# Fitting a minibinder to a bleomycin resistance protein

The surface this binder covers is an alanine-rich helix and the loop that follows it, with an aspartate and an arginine at one edge. It belongs to the bleomycin resistance protein of a Nannocystaceae bacterium.

Target sequence: MTATKQRLITILVYSDIAKAHSFLVDVFGFSSGGLRRDDAGQVVHGEVSLGGEAIWLHRVSPDYGLRGVAELGSATGMINVFVDDVDAHHARSVAAGAKIISAPINQPYGQREYGVADSEGRIWSFATRTAT

Starting minibinder, 81 residues: SSEEEVRRLAREIEEVYREILEALKESPFNEERVINTLAEFYREAMRARDPVRALRELLRNMRLVLRVLREAVEEERRLRQ

The two are predicted to dock like this:
Amino acid sequence: MTATKQRLITILVYSDIAKAHSFLVDVFGFSSGGLRRDDAGQVVHGEVSLGGEAIWLHRVSPDYGLRGVAELGSATGMINVFVDDVDAHHARSVAAGAKIISAPINQPYGQREYGVADSEGRIWSFATRTAT
Amino acid sequence: SSEEEVRRLAREIEEVYREILEALKESPFNEERVINTLAEFYREAMRARDPVRALRELLRNMRLVLRVLREAVEEERRLRQ
């Protein structure tokens, strides 16, 4: 794979990286890039990818000002992910019991999208382009 | 009439809902969360400006959910064999 050409890598912080990793892979359909543990056996890093683009999962780090969505009770950002079939993606999320924030709808800016929370309450948007 | 179409769609939604409940019993997924989500979708569709269009969209989405659930149940059966 040519992952070494990626220039922007999103780092998302979680209280429970292993659970978040499983959720992103099993519910949202990302590919696993594995997990890494520290000397004490705690998971401190994870990776998921879609279409050769990686996202890194790190532990919440208050010393760096990186608090988790669950602690804050709110999100300060959102990730929009283009998928081939947003309606099928939405159905998988519903079947898995994910919290749907907004149902699929055609937006005037050229995508059909829905909103959904991950395992810790982070908000994601999944979409398919509607261009015509 | 639109009242007839709403009643027809509601009956079809109830039928698909029952099939979803049956599939959930055999699935590893959280039944309560799925039920709550579908109930909210139904309430939103009934309050929409165009309930017929909203109910048609809901029915389509529920059929996709049922397909996902049935495929998960079938995969579970294969792994047991």
């Amino acid at each position: 794979m040519t992952a070494t050409k990626q220039r922007l890598i999103t780092i998302l912080v979680y209280s429970d990286i292993a659970k978040a990793h499983s959720f992103l892979v099993d519910v949202f359909g990302f590919s696993s890039g594995g997990l890494r543990r520290d000397d004490a056996g705690q998971v401190v890093h994870g990776e998921v990818s879609l279409g050769g683009e990686a996202i890194w999962l790190h532990r919440v780090s208050p010393d760096y000002g990186l608090r988790g969505v669950a602690e804050l009770g709110s999100a300060t950002g959102m990730i929009n992910v283009f998928v081939d079939d947003v309606d099928a993606h939405h159905a998988r999320s519903v079947a898995a019991g994910a919290k749907i924030i907004s149902a699929p709808i055609n937006q005037p800016y050229g995508q059909r999208e829905y909103g959904v929370a991950d395992s810790e309450g982070r908000i994601w948007s999944f979409a398919t382009r509607t261009a015509t | 009439s639109s009242e007839e179409e709403v009643r027809r769609l509601a009956r079809e939604i109830e039928e698909v809902y029952r099939e979803i409940l049956e599939a959930l019993k055999e699935s590893p997924f959280n039944e309560e969360r799925v039920i709550n989500t579908l109930a909210e979708f139904y309430r939103e569709a009934m309050r929409a400006r165009d309930p017929v269009r909203a109910l048609r969209e809901l029915l389509r989405n529920m059929r996709l959910v049922l397909r996902v659930l049935r495929e998960a149940v079938e995969e579970e059966r294969r792994l047991r064999q």

Every structure and effect here comes from computational prediction, not measurement. Each design changes the incumbent, the best binder so far.

At the start, the binder's Phe29 reaches from a loop to target Ala95 and Ala96. On binder helix 2, Arg33 meets target Gly97, Val34 meets Ala95, Thr37 meets Val94, and Phe41 lies against His90, Val94 and Ile100. On binder helix 3, Leu64, Val65, Val68 and Leu69 line the target helix, while Glu57 and Arg60 form salt bridges with target Arg112 and Asp87, respectively.

## Along the target helix

Q: Is it true that Leu69Phe would leave binding unaffected?

A: No, predicted binding drops sharply. Leucine rests on target Ala95, but with phenylalanine the binder cannot be placed reliably. The ring may be too bulky, though there are no trustworthy contacts to confirm this.

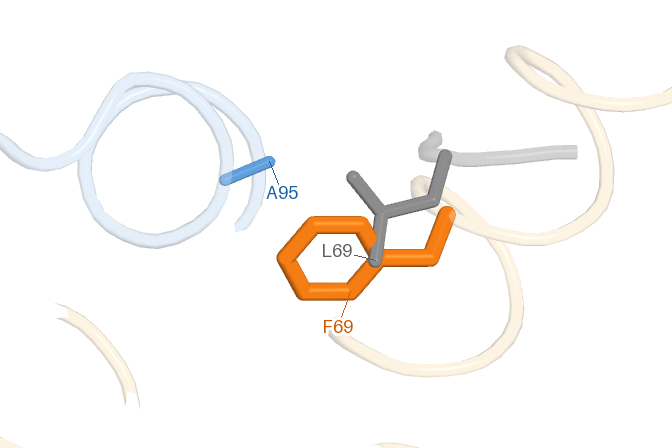
Leu69Phe beside target Ala95, with the old side chain gray, the new one orange and the target blue. The close-ups each come from a single predicted structure, whose polar contacts are dashed; the text goes by what most predictions agree on, which may be fewer bonds.

Q: Is Phe41Lys + Val65Tyr harmful or helpful?

A: Very harmful, the prediction suggests. Phe41 covers target His90, Val94 and Ile100, and Val65 fits against Ala91, Val94 and Ala95. With a charge at one site and a large ring at the other, no dependable arrangement emerges. Either change could be responsible.

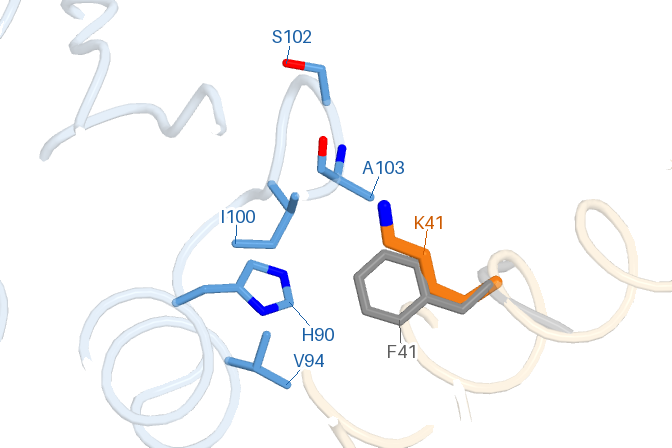
Phe41Lys, overlaid on the earlier pose, with target His90, Val94, Ile100, Ser102 and Ala103.

Q: What happens when the binder carries Arg33Lys + Leu64Lys?

A: Modelled binding deteriorates badly. Lys33 keeps arginine's contact with target Gly97, but where Leu64 presses on target Asp87, Lys64 only grazes Asp87 and Ala91. No salt bridge forms in exchange, so lost packing is a plausible cause.

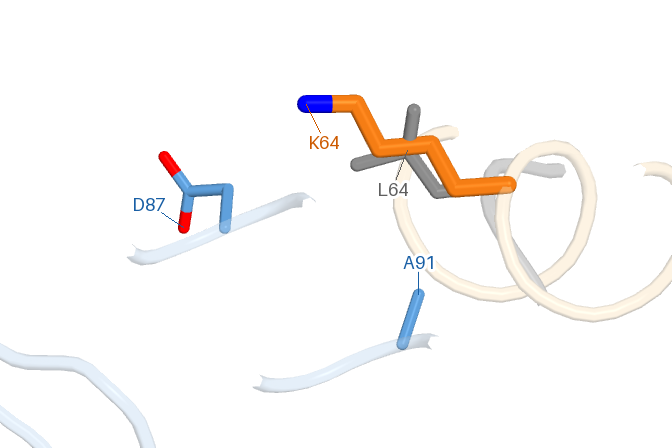
Leu64Lys with target Asp87 and Ala91.

Q: Does Leu64Ala damage binding?

A: It does; computed binding suffers. Alanine gives up the contact with target Asp87 and just brushes Ala91, suggesting that this position needs a longer nonpolar side chain.

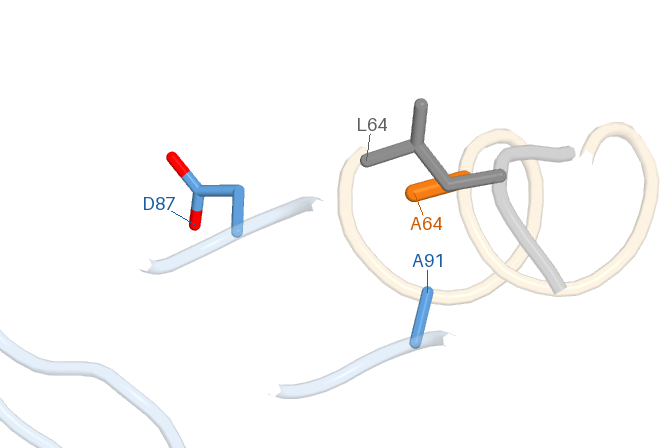
Leu64Ala with target Asp87 and Ala91.

## The target loop and its neighbors

Q: Is Arg33Pro something I'd regret ordering?

A: No, it improves predicted binding, and this design becomes the incumbent. Both residues touch target Gly97, so contacts don't explain the gain. Position 33 lies near the start of helix 2, where proline's rigid ring may help set the backbone's shape.

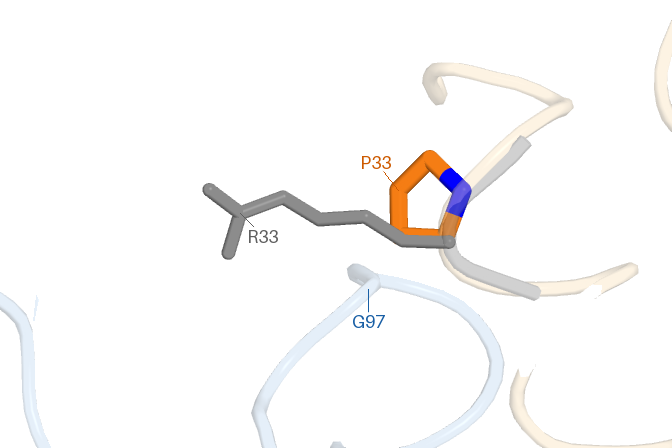
Arg33Pro with target Gly97.

Q: Excuse the basic question, but what does Phe41Trp do to affinity?

A: It greatly reduces expected affinity. Tryptophan keeps target His90 and Val94 but loses Ile100, and binder Thr37 comes away from Val94. The double ring probably takes up too much room.

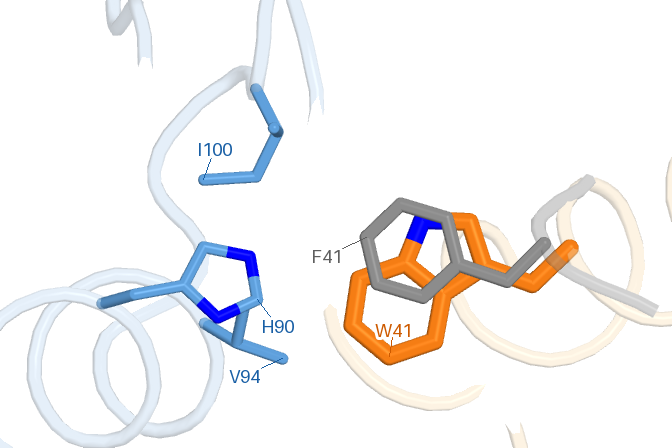
Phe41Trp with target His90, Val94 and Ile100.

Q: Would Phe29Met + Glu57Tyr leave binding unaffected?

A: No, modelled binding falls steeply. Met29 holds target Ala96 but lets go of Ala95. Tyr57 finds no lasting partner in place of target Arg112, and binder Arg60 also loses its salt bridge to Asp87. The cost may come from either end of the interface.

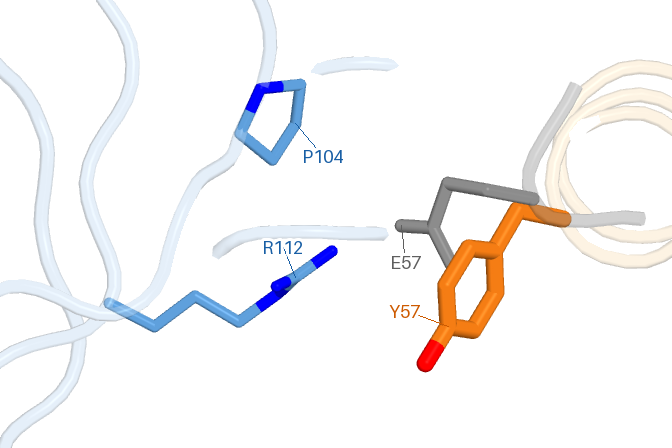
Glu57Tyr with target Pro104 and Arg112.

Q: Is Phe41Lys alone harmful or helpful?

A: Very harmful, by prediction. Of phenylalanine's target partners, lysine retains only Ile100, and a new contact between binder Asn61 and target His90 does not compensate. A flexible, charged chain seems a poor cover for this largely nonpolar patch.

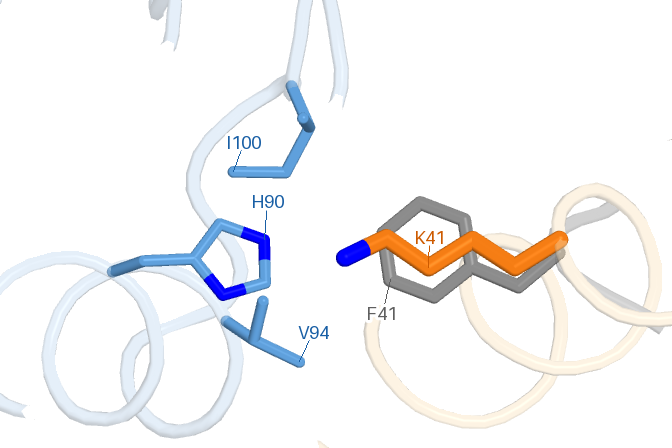
Phe41Lys with target His90, Val94 and Ile100.

## Around target Asp87 and His90

Q: What happens to binding with Leu64Phe?

A: It is predicted to stay about level, and the incumbent keeps leucine. The ring retains target Asp87 and adds Ala88, while binder Asn61 reaches His90. However, binder Thr37 leaves Val94 and Val68 leaves Ala95, so gains and losses may cancel.

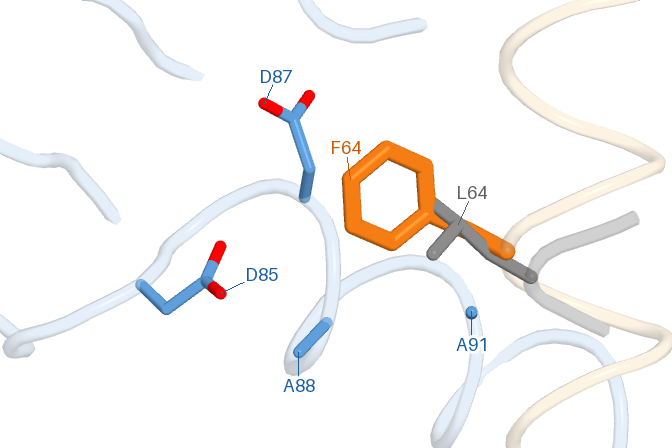
Leu64Phe with target Asp85, Asp87, Ala88 and Ala91.

Q: Does Phe41Tyr + Leu69Ile damage binding?

A: It doesn't; computed binding improves, and both changes join Pro33 in the incumbent. Tyr41 still lies against target His90 and Ile100, trades Val94 for Ala103, and adds a hydrogen bond to His90. Binder Asn61 also settles against His90, while Ile69 only skims target Ala95, where leucine sits snugly.

Tyrosine offers a polar group on a ring of the same size, which makes it the likelier contributor, but neither change is tested alone.

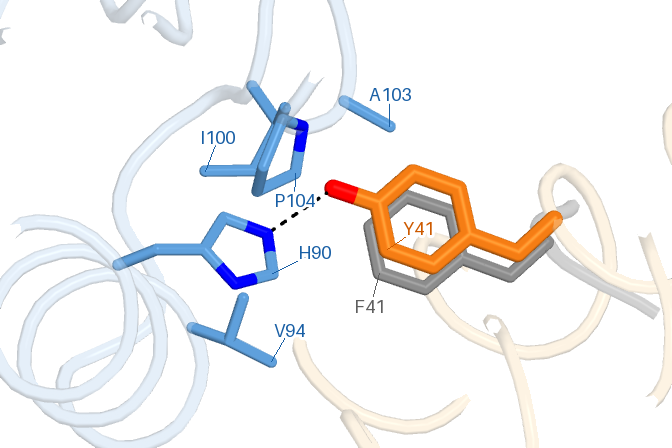
Phe41Tyr with target His90, Val94, Ile100, Ala103 and Pro104.

Q: Would I regret ordering Phe29His + Arg60Lys?

A: Probably; predicted binding gets worse. His29 preserves the contacts with target Ala95 and Ala96, but Lys60 loses the salt bridge to Asp87. Arginine's reach and broad tip may matter beyond its charge, although the more polar ring at 29 could also cost something.

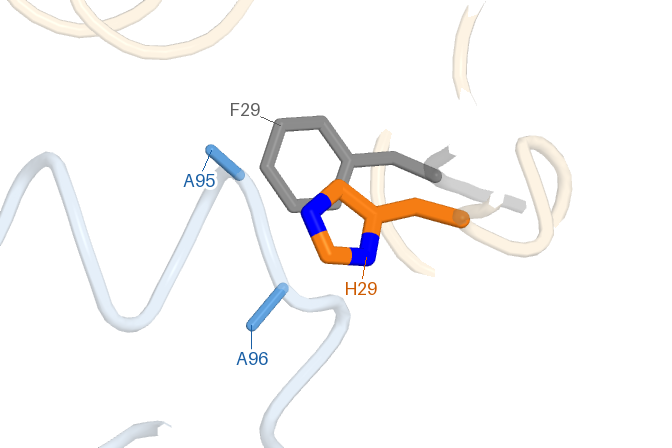
Phe29His with target Ala95 and Ala96.

Q: What does Thr37Ser + Leu64Phe do to affinity?

A: It lowers modelled affinity considerably. The incumbent's Thr37 nestles against target Val94 and Ile100, whereas serine scarcely reaches Val94 and Ala98. Phe64 again adds target Ala88 as binder Val68 loses Ala95. Since Leu64Phe is roughly neutral in the previous incumbent, suspicion falls on threonine's missing methyl group.

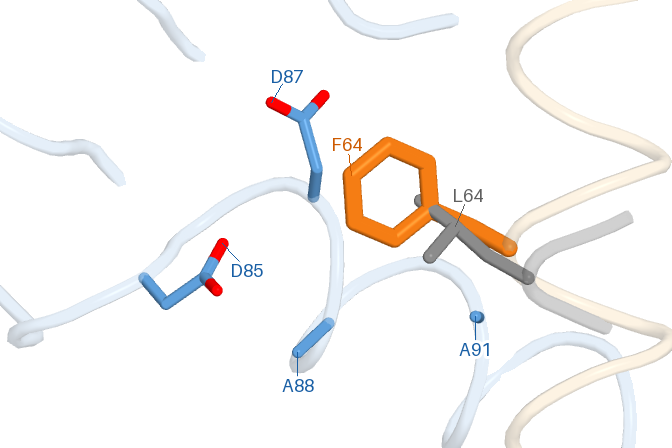
Leu64Phe with target Asp85, Asp87, Ala88 and Ala91.

Q: Is it true that Val34Phe + Asn61Leu would make no difference?

A: No, expected binding drops a long way. Phe34 touches target Val94 and Ala95, just as the incumbent's valine does, while Leu61 trades asparagine's contact with target His90 for Asp87 and Pro104. Crowding at 34 or a greasy side chain beside aspartate could be to blame.

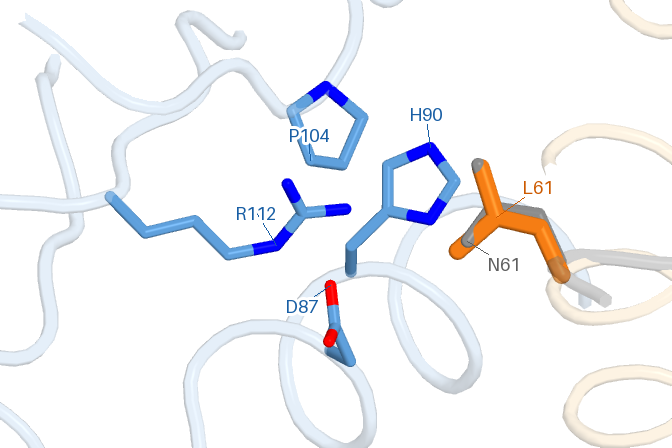
Asn61Leu with target Asp87, His90, Pro104 and Arg112.

## The charged edge

Q: Is Glu57Ala harmful or helpful?

A: Neither, going by the prediction, so the incumbent stands. Alanine removes the salt bridge to target Arg112, but it also removes a negative charge near target Asp87. The attraction and repulsion may roughly balance.

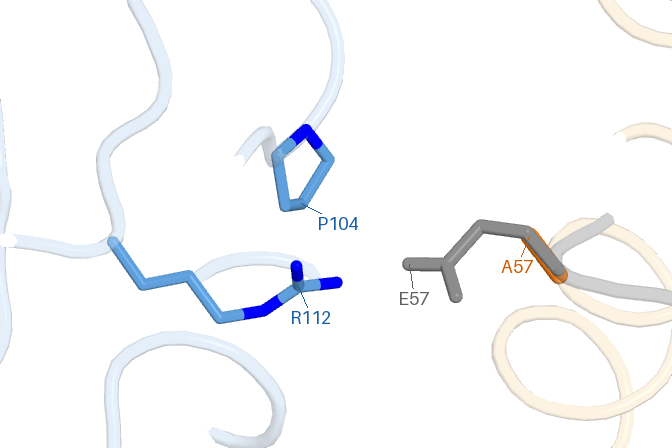
Glu57Ala with target Pro104 and Arg112.

Q: What happens when the binder carries Glu57Lys + Arg60Phe?

A: Computed binding deteriorates. Lys57 has no stable target partner, and Phe60 leans on target Asp87 without being able to pair with its charge. Both positions lose their salt bridges, but given the tolerance for alanine at 57, the loss at 60 looks more important.

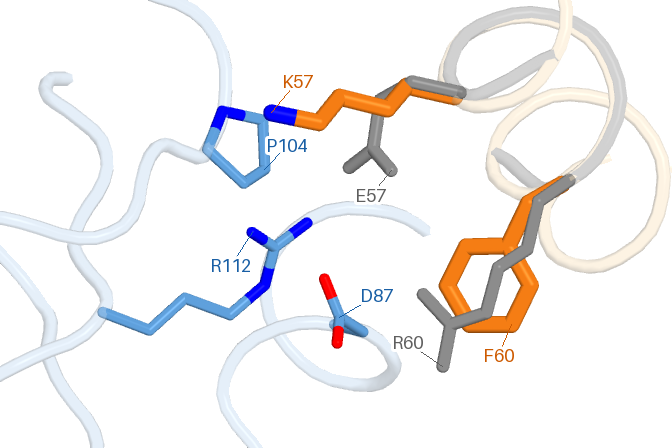
Arg60Phe and Glu57Lys with target Asp87, Pro104 and Arg112.

Q: Does Arg60Thr + Ile69Gln damage binding?

A: It does; predicted binding suffers heavily. Gln69 meets target Ala95 more closely than isoleucine and hydrogen bonds to its backbone, and binder Val65 regains Ala95. Yet Thr60 loses target Asp87, and binder Asn61 leaves His90. Those losses may outweigh the new bond.

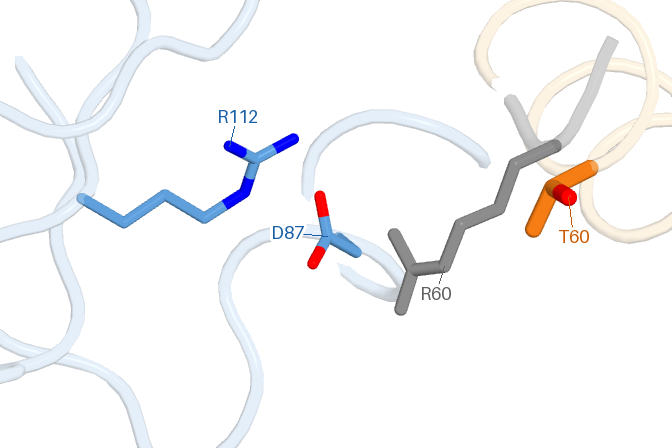
Arg60Thr with target Asp87 and Arg112.

## Binder helix 2 and the loop before it

Q: Is Thr37Phe a change I'd regret ordering?

A: Probably; modelled binding gets much worse. Phe37 keeps target Val94 and Ile100 and adds His90, but binder Tyr41 loses its hydrogen bond and its packing against His90 and Ile100. The two rings, a helical turn apart, appear to compete for one patch.

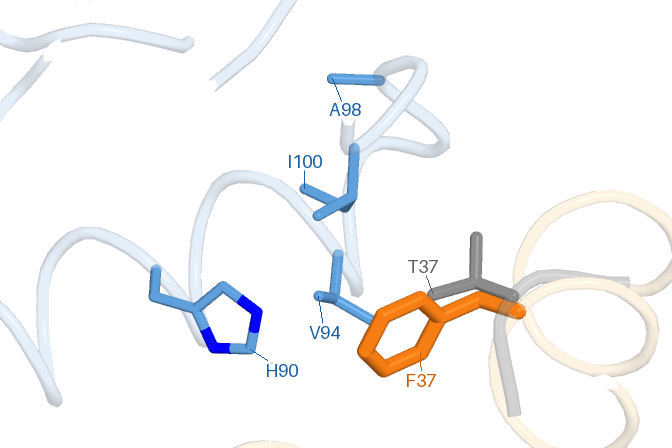
Thr37Phe with target His90, Val94, Ala98 and Ile100.

Q: A simple question: what does Phe29Met + Pro33Ser do to affinity?

A: It reduces predicted affinity. Met29 loses hold of target Ala95 and Ala96, while Ser33 keeps Gly97. Binder Asn30 gains a hydrogen bond to the Ala95 backbone and contact with Ala96, and Ile69 closes in on Ala95. These gains apparently cannot replace the aromatic ring, proline's rigidity, or both.

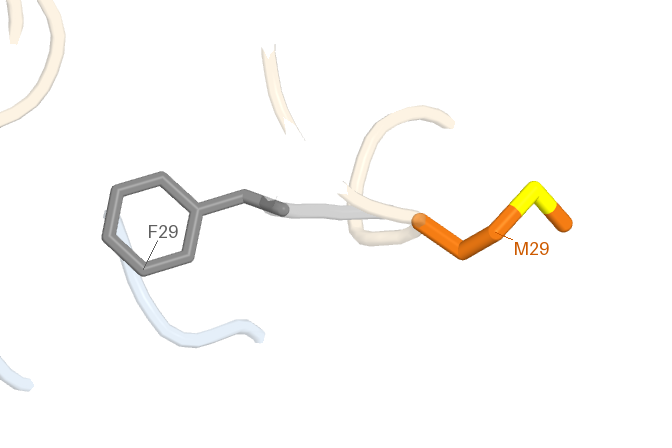
Phe29Met, with the old binder overlaid on the new pose and no target residue near enough to draw.

Q: Would Tyr41Phe + Glu57Gln leave binding unaffected?

A: No, computed binding drops. Phe41 returns from target Ala103 to Val94 and cannot hydrogen bond to His90. Gln57 loses target Arg112, and binder Arg60 loses its bridge to Asp87. This fits a useful role for tyrosine's hydroxyl, but the lost salt bridges could also explain it.

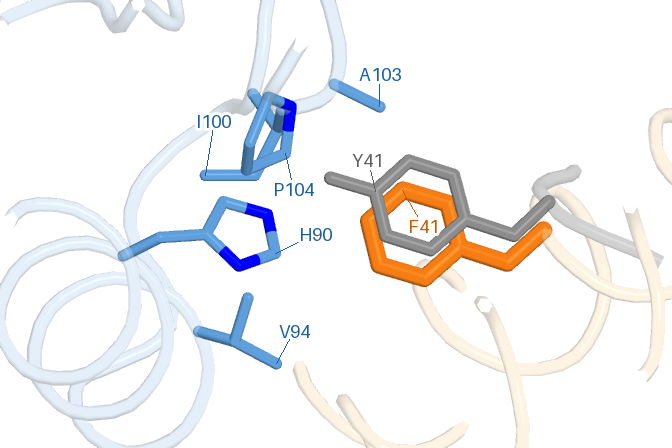
Tyr41Phe with target His90, Val94, Ile100, Ala103 and Pro104.

## The whole interface

The best design carries Arg33Pro + Phe41Tyr + Leu69Ile. It is predicted to bind far better than the starting binder, and its interface is modelled with confidence.

Final sequence: SSEEEVRRLAREIEEVYREILEALKESPFNEEPVINTLAEYYREAMRARDPVRALRELLRNMRLVLRVIREAVEEERRLRQ

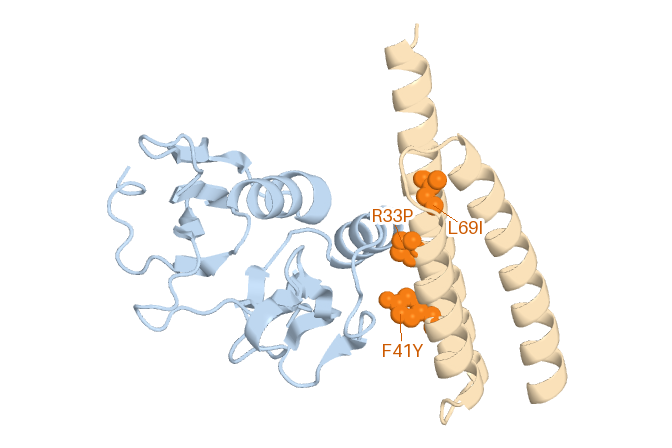
The final complex, with the target pale blue, the binder pale orange and the changed side chains as orange spheres.

What does this target want? At the center, the predictions favor a single aromatic ring at binder position 41, apparently best as a tyrosine that hydrogen bonds to target His90 and covers Ile100 and Ala103. Beside it they favor the small, branched Thr37, and near the start of that helix, Pro33.

Along the target helix, the favored design uses Phe29 and compact nonpolar residues at 34, 65, 68 and 69, with Asn61 against target His90, though most of these are never varied alone. Position 64 seems to need nonpolar bulk, from leucine or phenylalanine. At the charged edge, every design that loses the bridge from binder Arg60 to target Asp87 has weaker predicted binding, always with another change involved, whereas Glu57 can give way to alanine.

The predictions argue against lysine or tryptophan at 41, phenylalanine at 37 or 69, and alanine at 64. They favor side chains that reach this surface while leaving their neighbors' contacts intact.